# A nanobody against a putative OB-fold protein from Paraburkholderia

The surface that this nanobody covered on its target, a putative OB-fold protein from Paraburkholderia, combined strands and loops. Small hydrophobic side chains lay among charged ones, and backbone groups were open to hydrogen bonding.

Target sequence: MSHVIPDSIERPVWAIPGSIVYASDGSPRVMAGVCRHCGQSVFPPPKVCPACWEETIDKIEVPSTGTVYTYSVVHSGRAGWKTPYVLAFVDFKERNVRVAGIVQCPEGWRPELDSIVRVGTGIVCNDANGEPVYAHCFLPE

Starting nanobody: QVQLVESGGALVQPGGSLRLSCAASGFTDGIKVARWYRQAPGKEREWVAGMNVRIGYPSYEDSVKGRFTISRDDARNTVYLQMNSLKPEDTAVYYCNVYAKTDYWGQGTQVTVSS

Backbone model:
């Protein structure tokens, strides 16, 4: 189940704290928000709804797979990030939410529009102390 | 022109069940969220349950979780609240609310749970 605090390892640092949970089958799931007042879906889940400004956001799990809406190949990215990398925008229609993330895949693989990818996790950079920073990513199904 | 009509309120014994209905008509824009509120005598209106219509996501106030179930019949444009294991503290006027471009309210239906 949870591997939040290993005995011999410090807790991993997440780029978006609380954005990933692990399902009972061990698969990572992205957490999205849905407003109980106006119905707005949003990622990552905020405290206050960006559409109606009510504090009515529920956190909900997103399915483990989604549909590629678009992607781009980033050649000149953030300092310290290895380029080029593929940034995909993935729709999770069951939750009416679009999530951006780096594609982690075998050499040469590129997502096809409208194809299925699955949620994974990976290192996206290192913090000021040189420790790895983790985030959600997308993988071939 | 927009109308919400609640029905199903009744007098029931503790432990009993009721199903409330909220029939929606006259909406030209899609309903985004359907909700039930209740107001007991001398108390403020409180949210009970809601449903995000687009994704089918229900949510519940803590005191009713496991006892109440919100559901929707798209064909009839009707929202339901199934209330099981009713308690005297569930006694209230129950109001249907929907959000489309704004909030719309029904007139309410009385639920009385007598001990």
């Amino acid at each position: 189940m949870s591997h939040v605090i290993p005995d011999s390892i410090e807790r991993p640092v997440w780029a978006i704290p609380g954005s990933i949970v692990y399902a009972s089958d061990g698969s990572p799931r992205v957490m999205a928000g849905v407003c109980r007042h106006c119905g707005q879906s949003v990622f990552p889940p905020p405290k206050v709804c960006p559409a109606c400004w009510e504090e009515t956001i529920d956190k909900i799990e997103v399915p483990s797979t989604g549909t590629v809406y678009t992607y781009s190949v980033v050649h000149s990215g953030r300092a310290g990030w290895k380029t080029p990398y593929v940034l995909a925008f993935v729709d999770f229609k069951e939750r009416n939410v679009r999530v951006a993330g780096i594609v982690q895949c075998p050499e040469g693989w590129r997502p096809e529009l409208d194809s299925i990818v699955r949620v994974g996790t990976g290192i996206v950079c290192n913090d000021a102390n040189g420790e790895p920073v983790y985030a959600h990513c997308f993988l071939p199904e | 022109q927009v109308q919400l009509v609640e029905s199903g309120g009744a007098l029931v014994q503790p432990g009993g069940s009721l199903r409330l209905s909220c029939a929606a008509s006259g909406f030209t824009d899609g309903i985004k969220v359907a909700r039930w509120y209740r107001q007991a005598p001398g108390k403020e209106r409180e949210w009970v349950a809601g449903m995000n219509v687009r994704i089918g996501y229900p949510s519940y106030e803590d005191s009713v979780k496991g006892r109440f179930t919100i559901s929707r019949d798209d064909a009839r444009n009707t929202v339901y609240l199934q209330m099981n294991s009713l308690k005297p503290e569930d006694t209230a006027v129950y109001y249907c609310n929907v959000y489309a471009k704004t909030d719309y309210w029904g007139q309410g239906t009385q639920v009385t749970v007598s001990s």

Numbering runs sequentially along each chain, without an antibody scheme. All structures and outcomes here were computed, and none was measured in an assay.

At the start, the target's R36–H37–C38 loop met binder V33 and R35 from CDR1, Y99 and D103 from CDR3, framework W47, and S59 from CDR2. Elsewhere in CDR2, N52 touched target V34 and G39, R54 and I55 reached target E94 to N96, and Y57 lay against target V34, D58 and I60.

## Trial 1: Y57W+Y99S

Against the starting design, predicted binding of Y57W+Y99S was far weaker. Binder Y57 had rested on target V34, D58 and I60, and binder Y99 on target H37 and C38. The variant could not be placed reliably. Enlarging one ring or removing the other could have spoiled the fit, and the starting design was retained.

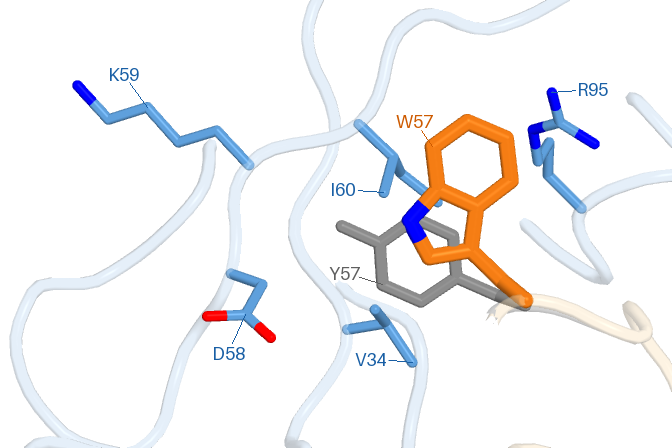
Y57W is shown with the old side chain in gray, the new one in orange, and target residues including V34, D58 and I60 in blue. These views use one predicted model apiece and draw its polar contacts as dashes; the text goes by what most predictions agree on, which may be fewer bonds.

## Trial 2: R54N+G56D

Under R54N+G56D, the modelled interface became stronger. Binder R54 had touched and hydrogen-bonded to target N96, whereas neither new CDR2 residue made a steady contact, and binder N52 and Y57 lost their packing against target V34. The contacts do not explain the gain, although a more negative loop may have suited the nearby target R95. Both mutations were carried forward.

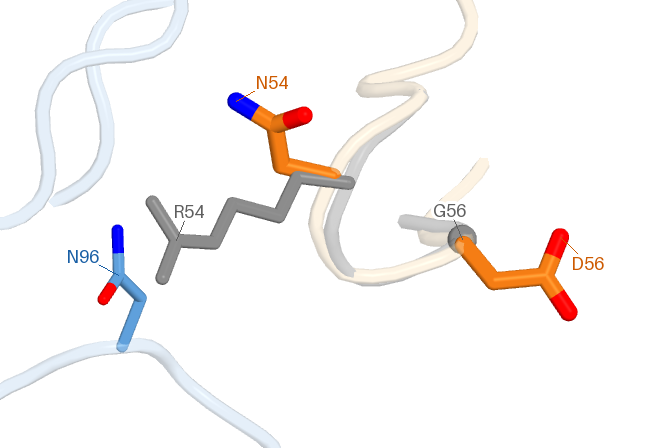
R54N+G56D is shown with target N96.

## Trial 3: N52D+Y57K

Variant N52D+Y57K was predicted to lower affinity sharply and was discarded. Binder N52 had hydrogen-bonded to the backbone of target G39, and binder Y57 had covered target I60. No dependable binding geometry emerged. Aspartate lacks asparagine's hydrogen-bond donor and lysine lacks tyrosine's flat face, so either change could have been responsible.

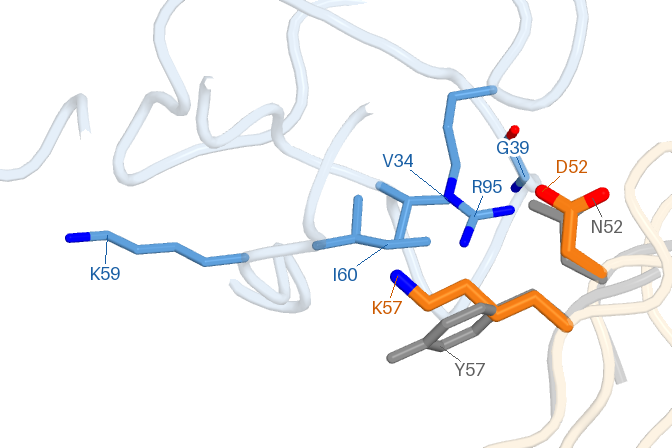
N52D+Y57K is laid onto the earlier design's pose, beside target V34, G39 and I60.

## Trial 4: R35Y+Y99D

With R35Y+Y99D in place, the binder fell far below the best design so far in predicted binding. Binder R35 had hydrogen-bonded to the backbone of target R36 and H37, while binder Y99 lay against target H37 and C38. The variant's position was uncertain, plausibly because two supports for the same target loop changed at once. Neither mutation was kept.

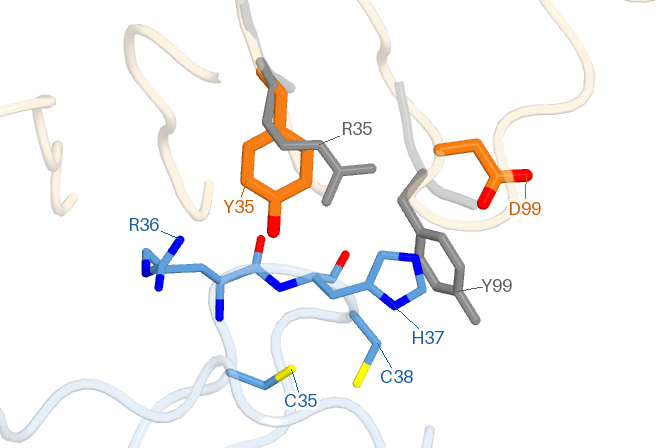
R35Y+Y99D is superimposed on the earlier design's pose, near target R36, H37 and C38.

## Trial 5: Y57F+Y99L

Compared with the best design so far, Y57F+Y99L gave much weaker computed binding and was set aside. Binder F57 kept target I60 and added target V34, which binder I55 also reached. Binder L99, however, held target C38 without H37, and hydrogen bonds disappeared from binder D103 to target H37 and from binder R35 to the target R36 backbone. These losses suggest that the ring at binder position 99 helped organize its neighbours, although Y99L was not tested alone.

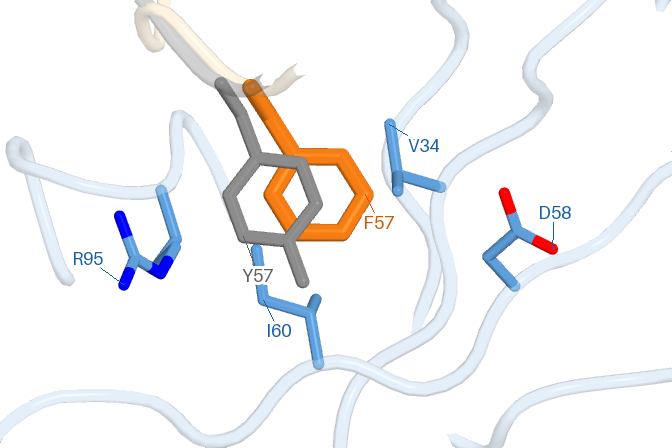
Y57F is shown among target V34, D58, I60 and R95.

## Trial 6: R35S+N52F

Under R35S+N52F, the predicted interface became neither clearly stronger nor weaker. Binder S35 lost the arginine's backbone hydrogen bonds and only grazed target R36. Binder F52 exchanged a hydrogen bond for packing across target V34, C35, R36 and G39. Binder D103 also gained packing against target H37, while binder I55 left target E94. New nonpolar contact may have offset the lost polar bonds. The pair was not adopted.

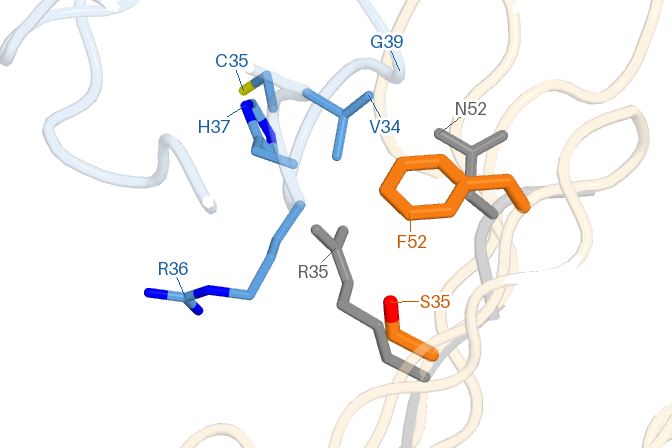
R35S+N52F is shown with target V34, R36, H37 and G39.

## Trial 7: K32W+S59R

Variant K32W+S59R was computed to reduce affinity greatly and was dropped. Both original residues had been peripheral, binder K32 brushing target C38 and binder S59 brushing target R36 and D58. The variant had no reliable placement. An arginine near target R36 may have been repelled, or the tryptophan may have been too bulky.

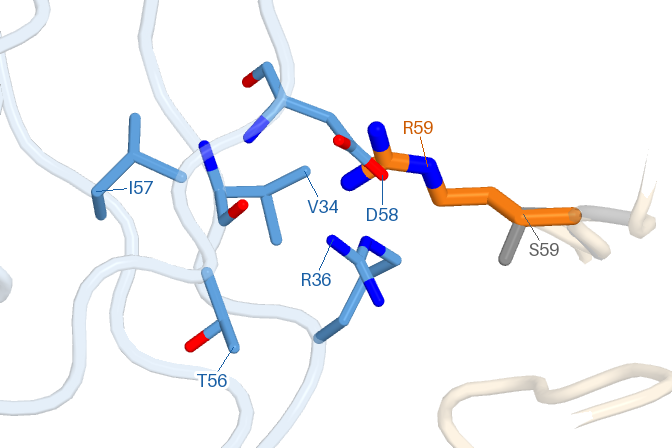
S59R is laid onto the earlier design's pose, near target V34, R36 and D58.

## Trial 8: A34M+S59F

With A34M+S59F in place, the binder was predicted to outperform the best design so far. Where serine had scarcely reached the surface, binder F59 lay against target V34, R36 and D58. An aromatic ring can cover both a valine and the nonpolar parts of charged side chains, which probably helped. Binder position 34 in CDR1 made no steady contact before or after, though an indirect contribution remained possible. Both mutations were kept.

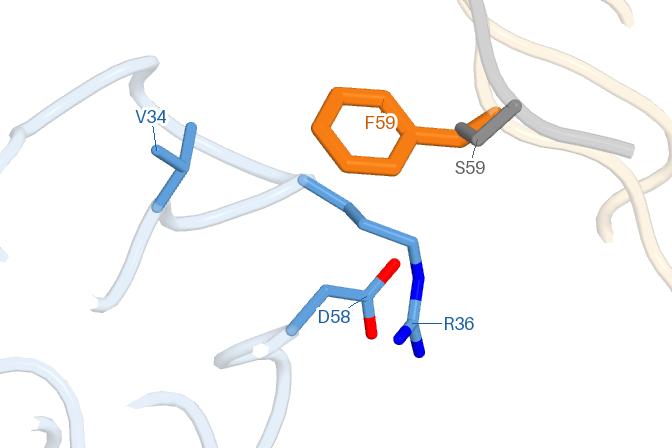
S59F is shown with target V34, R36 and D58.

## Trial 9: I55R+F59L

Relative to the best design so far, I55R+F59L was far weaker in predicted binding. Binder I55 had bridged target V34, E94 and R95, and binder F59 had covered target V34, R36 and D58. No trustworthy arrangement was found. Arginine may have been poorly suited to a site including target V34 and R95, despite the acidic E94, and leucine offered less surface than the ring. Neither was retained.

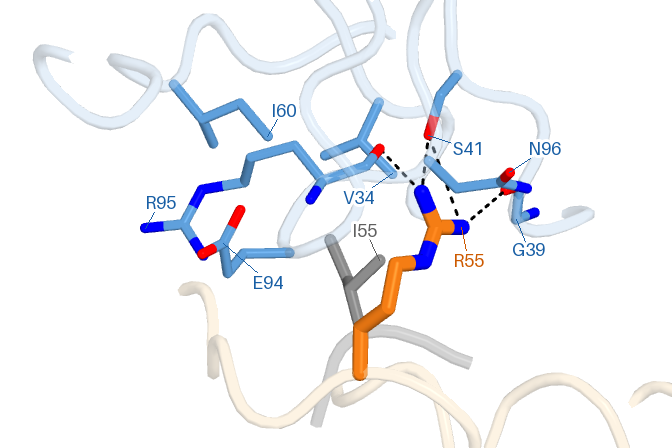
I55R is shown near target V34, E94, R95 and N96.

## Trial 10: N52L+P58L

Under N52L+P58L, the computed interface grew stronger. Binder L52 gave up the hydrogen bond to target G39 and instead packed against target V34 and G39. Binder position 58 had no steady contact as either residue, but its neighbours shifted. Binder D56 gained a backbone hydrogen bond with target R95, and binder Y57 left target R95, gaining contact with target V34 and a hydrogen bond to target D58. Binder F59 lost target V34.

Hydrophobic coverage by leucine, a backbone freed from proline, or both could account for the gain. The pair was carried forward.

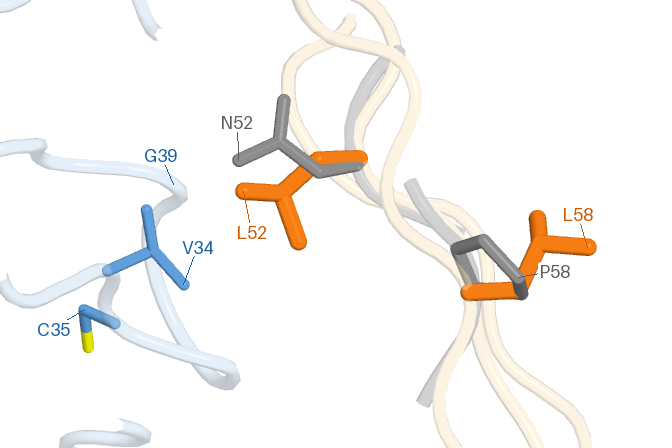
N52L+P58L is shown with target V34, C35 and G39.

## Trial 11: L52K+D56L

Variant L52K+D56L was predicted to be strongly affinity-lowering and was rejected. Binder K52 still lay against target V34 and G39, and even added a hydrogen bond to the G39 backbone. Binder L56 lost the backbone hydrogen bond with target R95. Partly burying lysine's charge, or removing an acid near the target arginine, may have cost more than the new bond supplied.

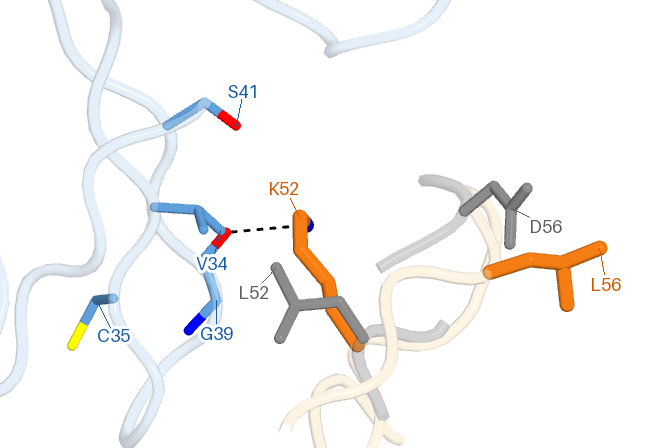
L52K+D56L is shown with target V34, G39 and S41.

## Trial 12: Y99V+D103G

With Y99V+D103G in place, the binder underperformed the best design so far in modelled binding. In CDR3, V99 only skimmed target H37, where tyrosine had covered both H37 and C38, and binder G103 lost the aspartate's hydrogen bond to target H37. Both shorter residues withdrew from the same histidine, a likely reason for the decline. They were not kept.

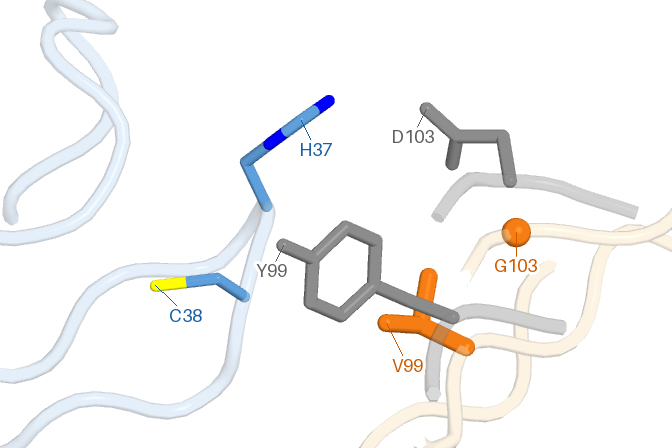
Y99V+D103G is shown beside target H37 and C38.

## Trial 13: Y57R+F59H

Set against the best design so far, Y57R+F59H was expected to bind far more weakly. Binder Y57 had covered target V34, D58 and I60 while hydrogen-bonding to D58, and binder F59 had leaned on target R36. The variant could not be positioned with confidence and was discarded. The more polar replacements probably matched these surfaces poorly, even with target D58 available as a partner for arginine.

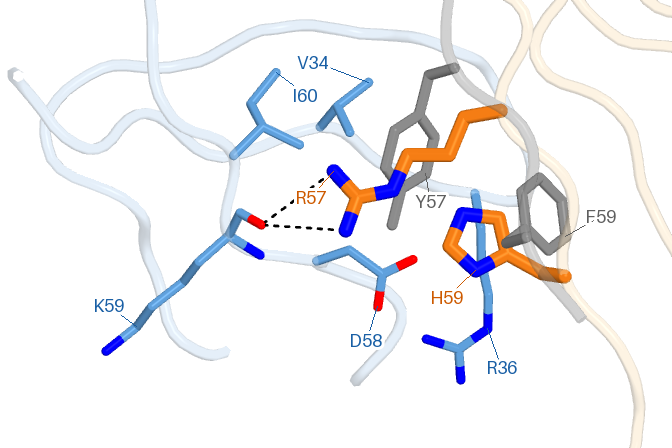
Y57R+F59H is shown among target V34, R36, D58 and I60.

## Trial 14: R35Y+I55L

Under R35Y+I55L, the predicted interface became much weaker. Binder R35 had bonded to the backbone of target R36 and H37, and binder I55 had fitted against target V34, E94, R95 and N96. As in the earlier trial containing R35Y, no reliable complex emerged. That recurrence casts suspicion on the tyrosine, although leucine's different branching may also have mattered. The pair was dropped.

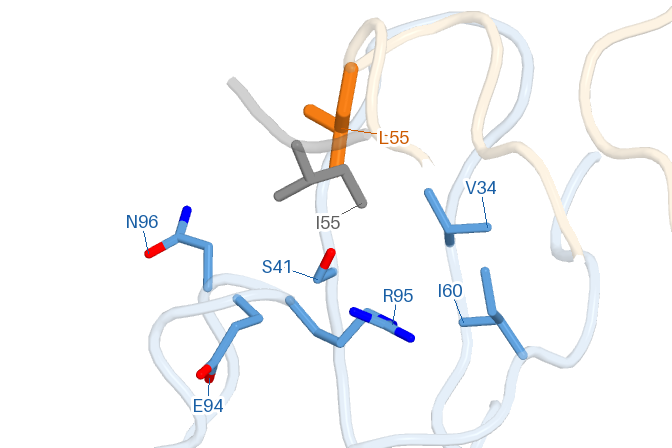
I55L is shown with target V34, E94, R95 and N96.

## Trial 15: L52S+F59S

Variant L52S+F59S lowered the computed affinity and was not adopted. Binder L52 had packed against target V34 and G39, and binder F59 against target R36. The serines made only glancing contacts in those regions, presumably because they were too short and polar to cover them.

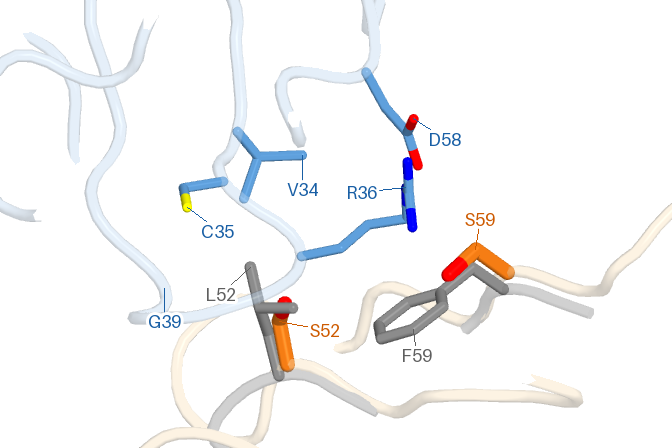
L52S+F59S is shown near target V34, R36, G39 and D58.

## Trial 16: V33A+F59S

With V33A+F59S in place, predicted binding fell short of the best design so far. Binder A33 lost valine's contact with target C38 and only brushed target R36 and H37, while binder S59 hardly reached target R36 and D58. Binder L52 moved from target V34 to R36, binder I55 left target E94, and binder N54 gained a hydrogen bond to the target G39 backbone. This rearrangement apparently did not repay the lost packing, and neither mutation was kept.

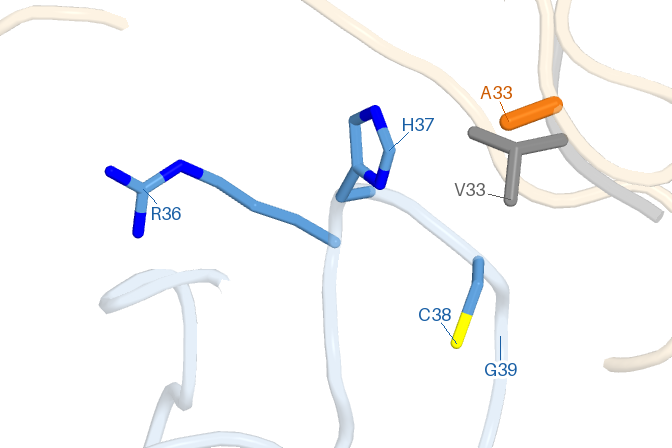
V33A is shown beside target R36, H37, C38 and G39.

## Trial 17: V33N+L52S

Versus the best design so far, V33N+L52S showed far weaker modelled binding and was rejected. Binder V33 had covered target C38, and binder L52 the adjacent target G39 together with V34. The variant found no dependable position. Placing polar side chains at both sites probably removed a shared hydrophobic contact.

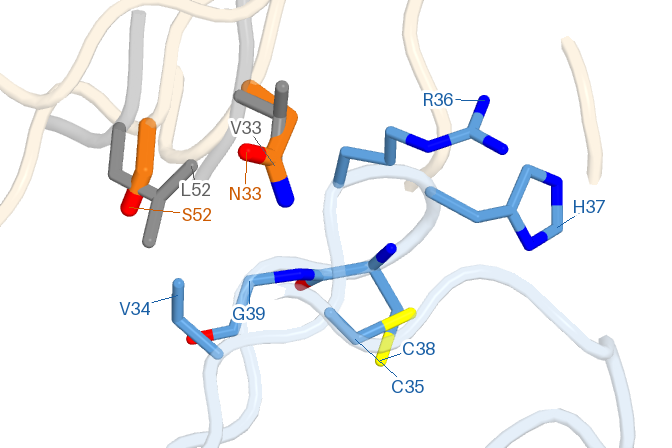
V33N+L52S is shown with target V34, C38 and G39.

## The final design and what the target favors

The best design overall came from trial 10 and carried A34M+N52L+R54N+G56D+P58L+S59F. Its predicted binding was far better than that of the start, with moderate confidence in the modelled interface.

Final nanobody: QVQLVESGGALVQPGGSLRLSCAASGFTDGIKVMRWYRQAPGKEREWVAGMLVNIDYLFYEDSVKGRFTISRDDARNTVYLQMNSLKPEDTAVYYCNVYAKTDYWGQGTQVTVSS

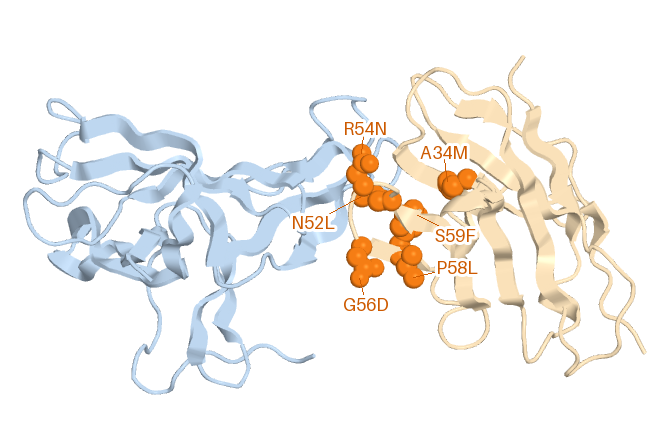
The whole final complex is shown with the target in pale blue, the binder in pale orange, and side chains that differ from the start as orange spheres.

Around target V34, the predictions favored hydrophobic and aromatic side chains in CDR2. Binder L52 covered target V34 and G39, binder I55 spanned target V34 and E94 to N96, and binder F59 rested on target R36. Binder Y57 combined packing over target V34 and I60 with a hydrogen bond to target D58, while binder D56 added a backbone hydrogen bond with target R95.

At the target's R36–H37–C38 loop, they favored a mixture of packing and hydrogen bonds from the binder: a small hydrophobe at 33, an aromatic ring at 99, an aspartate at 103 directed at the histidine, and an arginine at 35 reaching the backbone. That arginine could give way to serine without clear loss when phenylalanine entered at 52.

The predictions disfavored binder variants with charged residues at 52, 55, 57 or 59, serine at 52 or 59, alanine or asparagine at 33, tyrosine at 35, or no ring at 99. Because every mutation was tested in a pair, these preferences for individual positions remain inferences.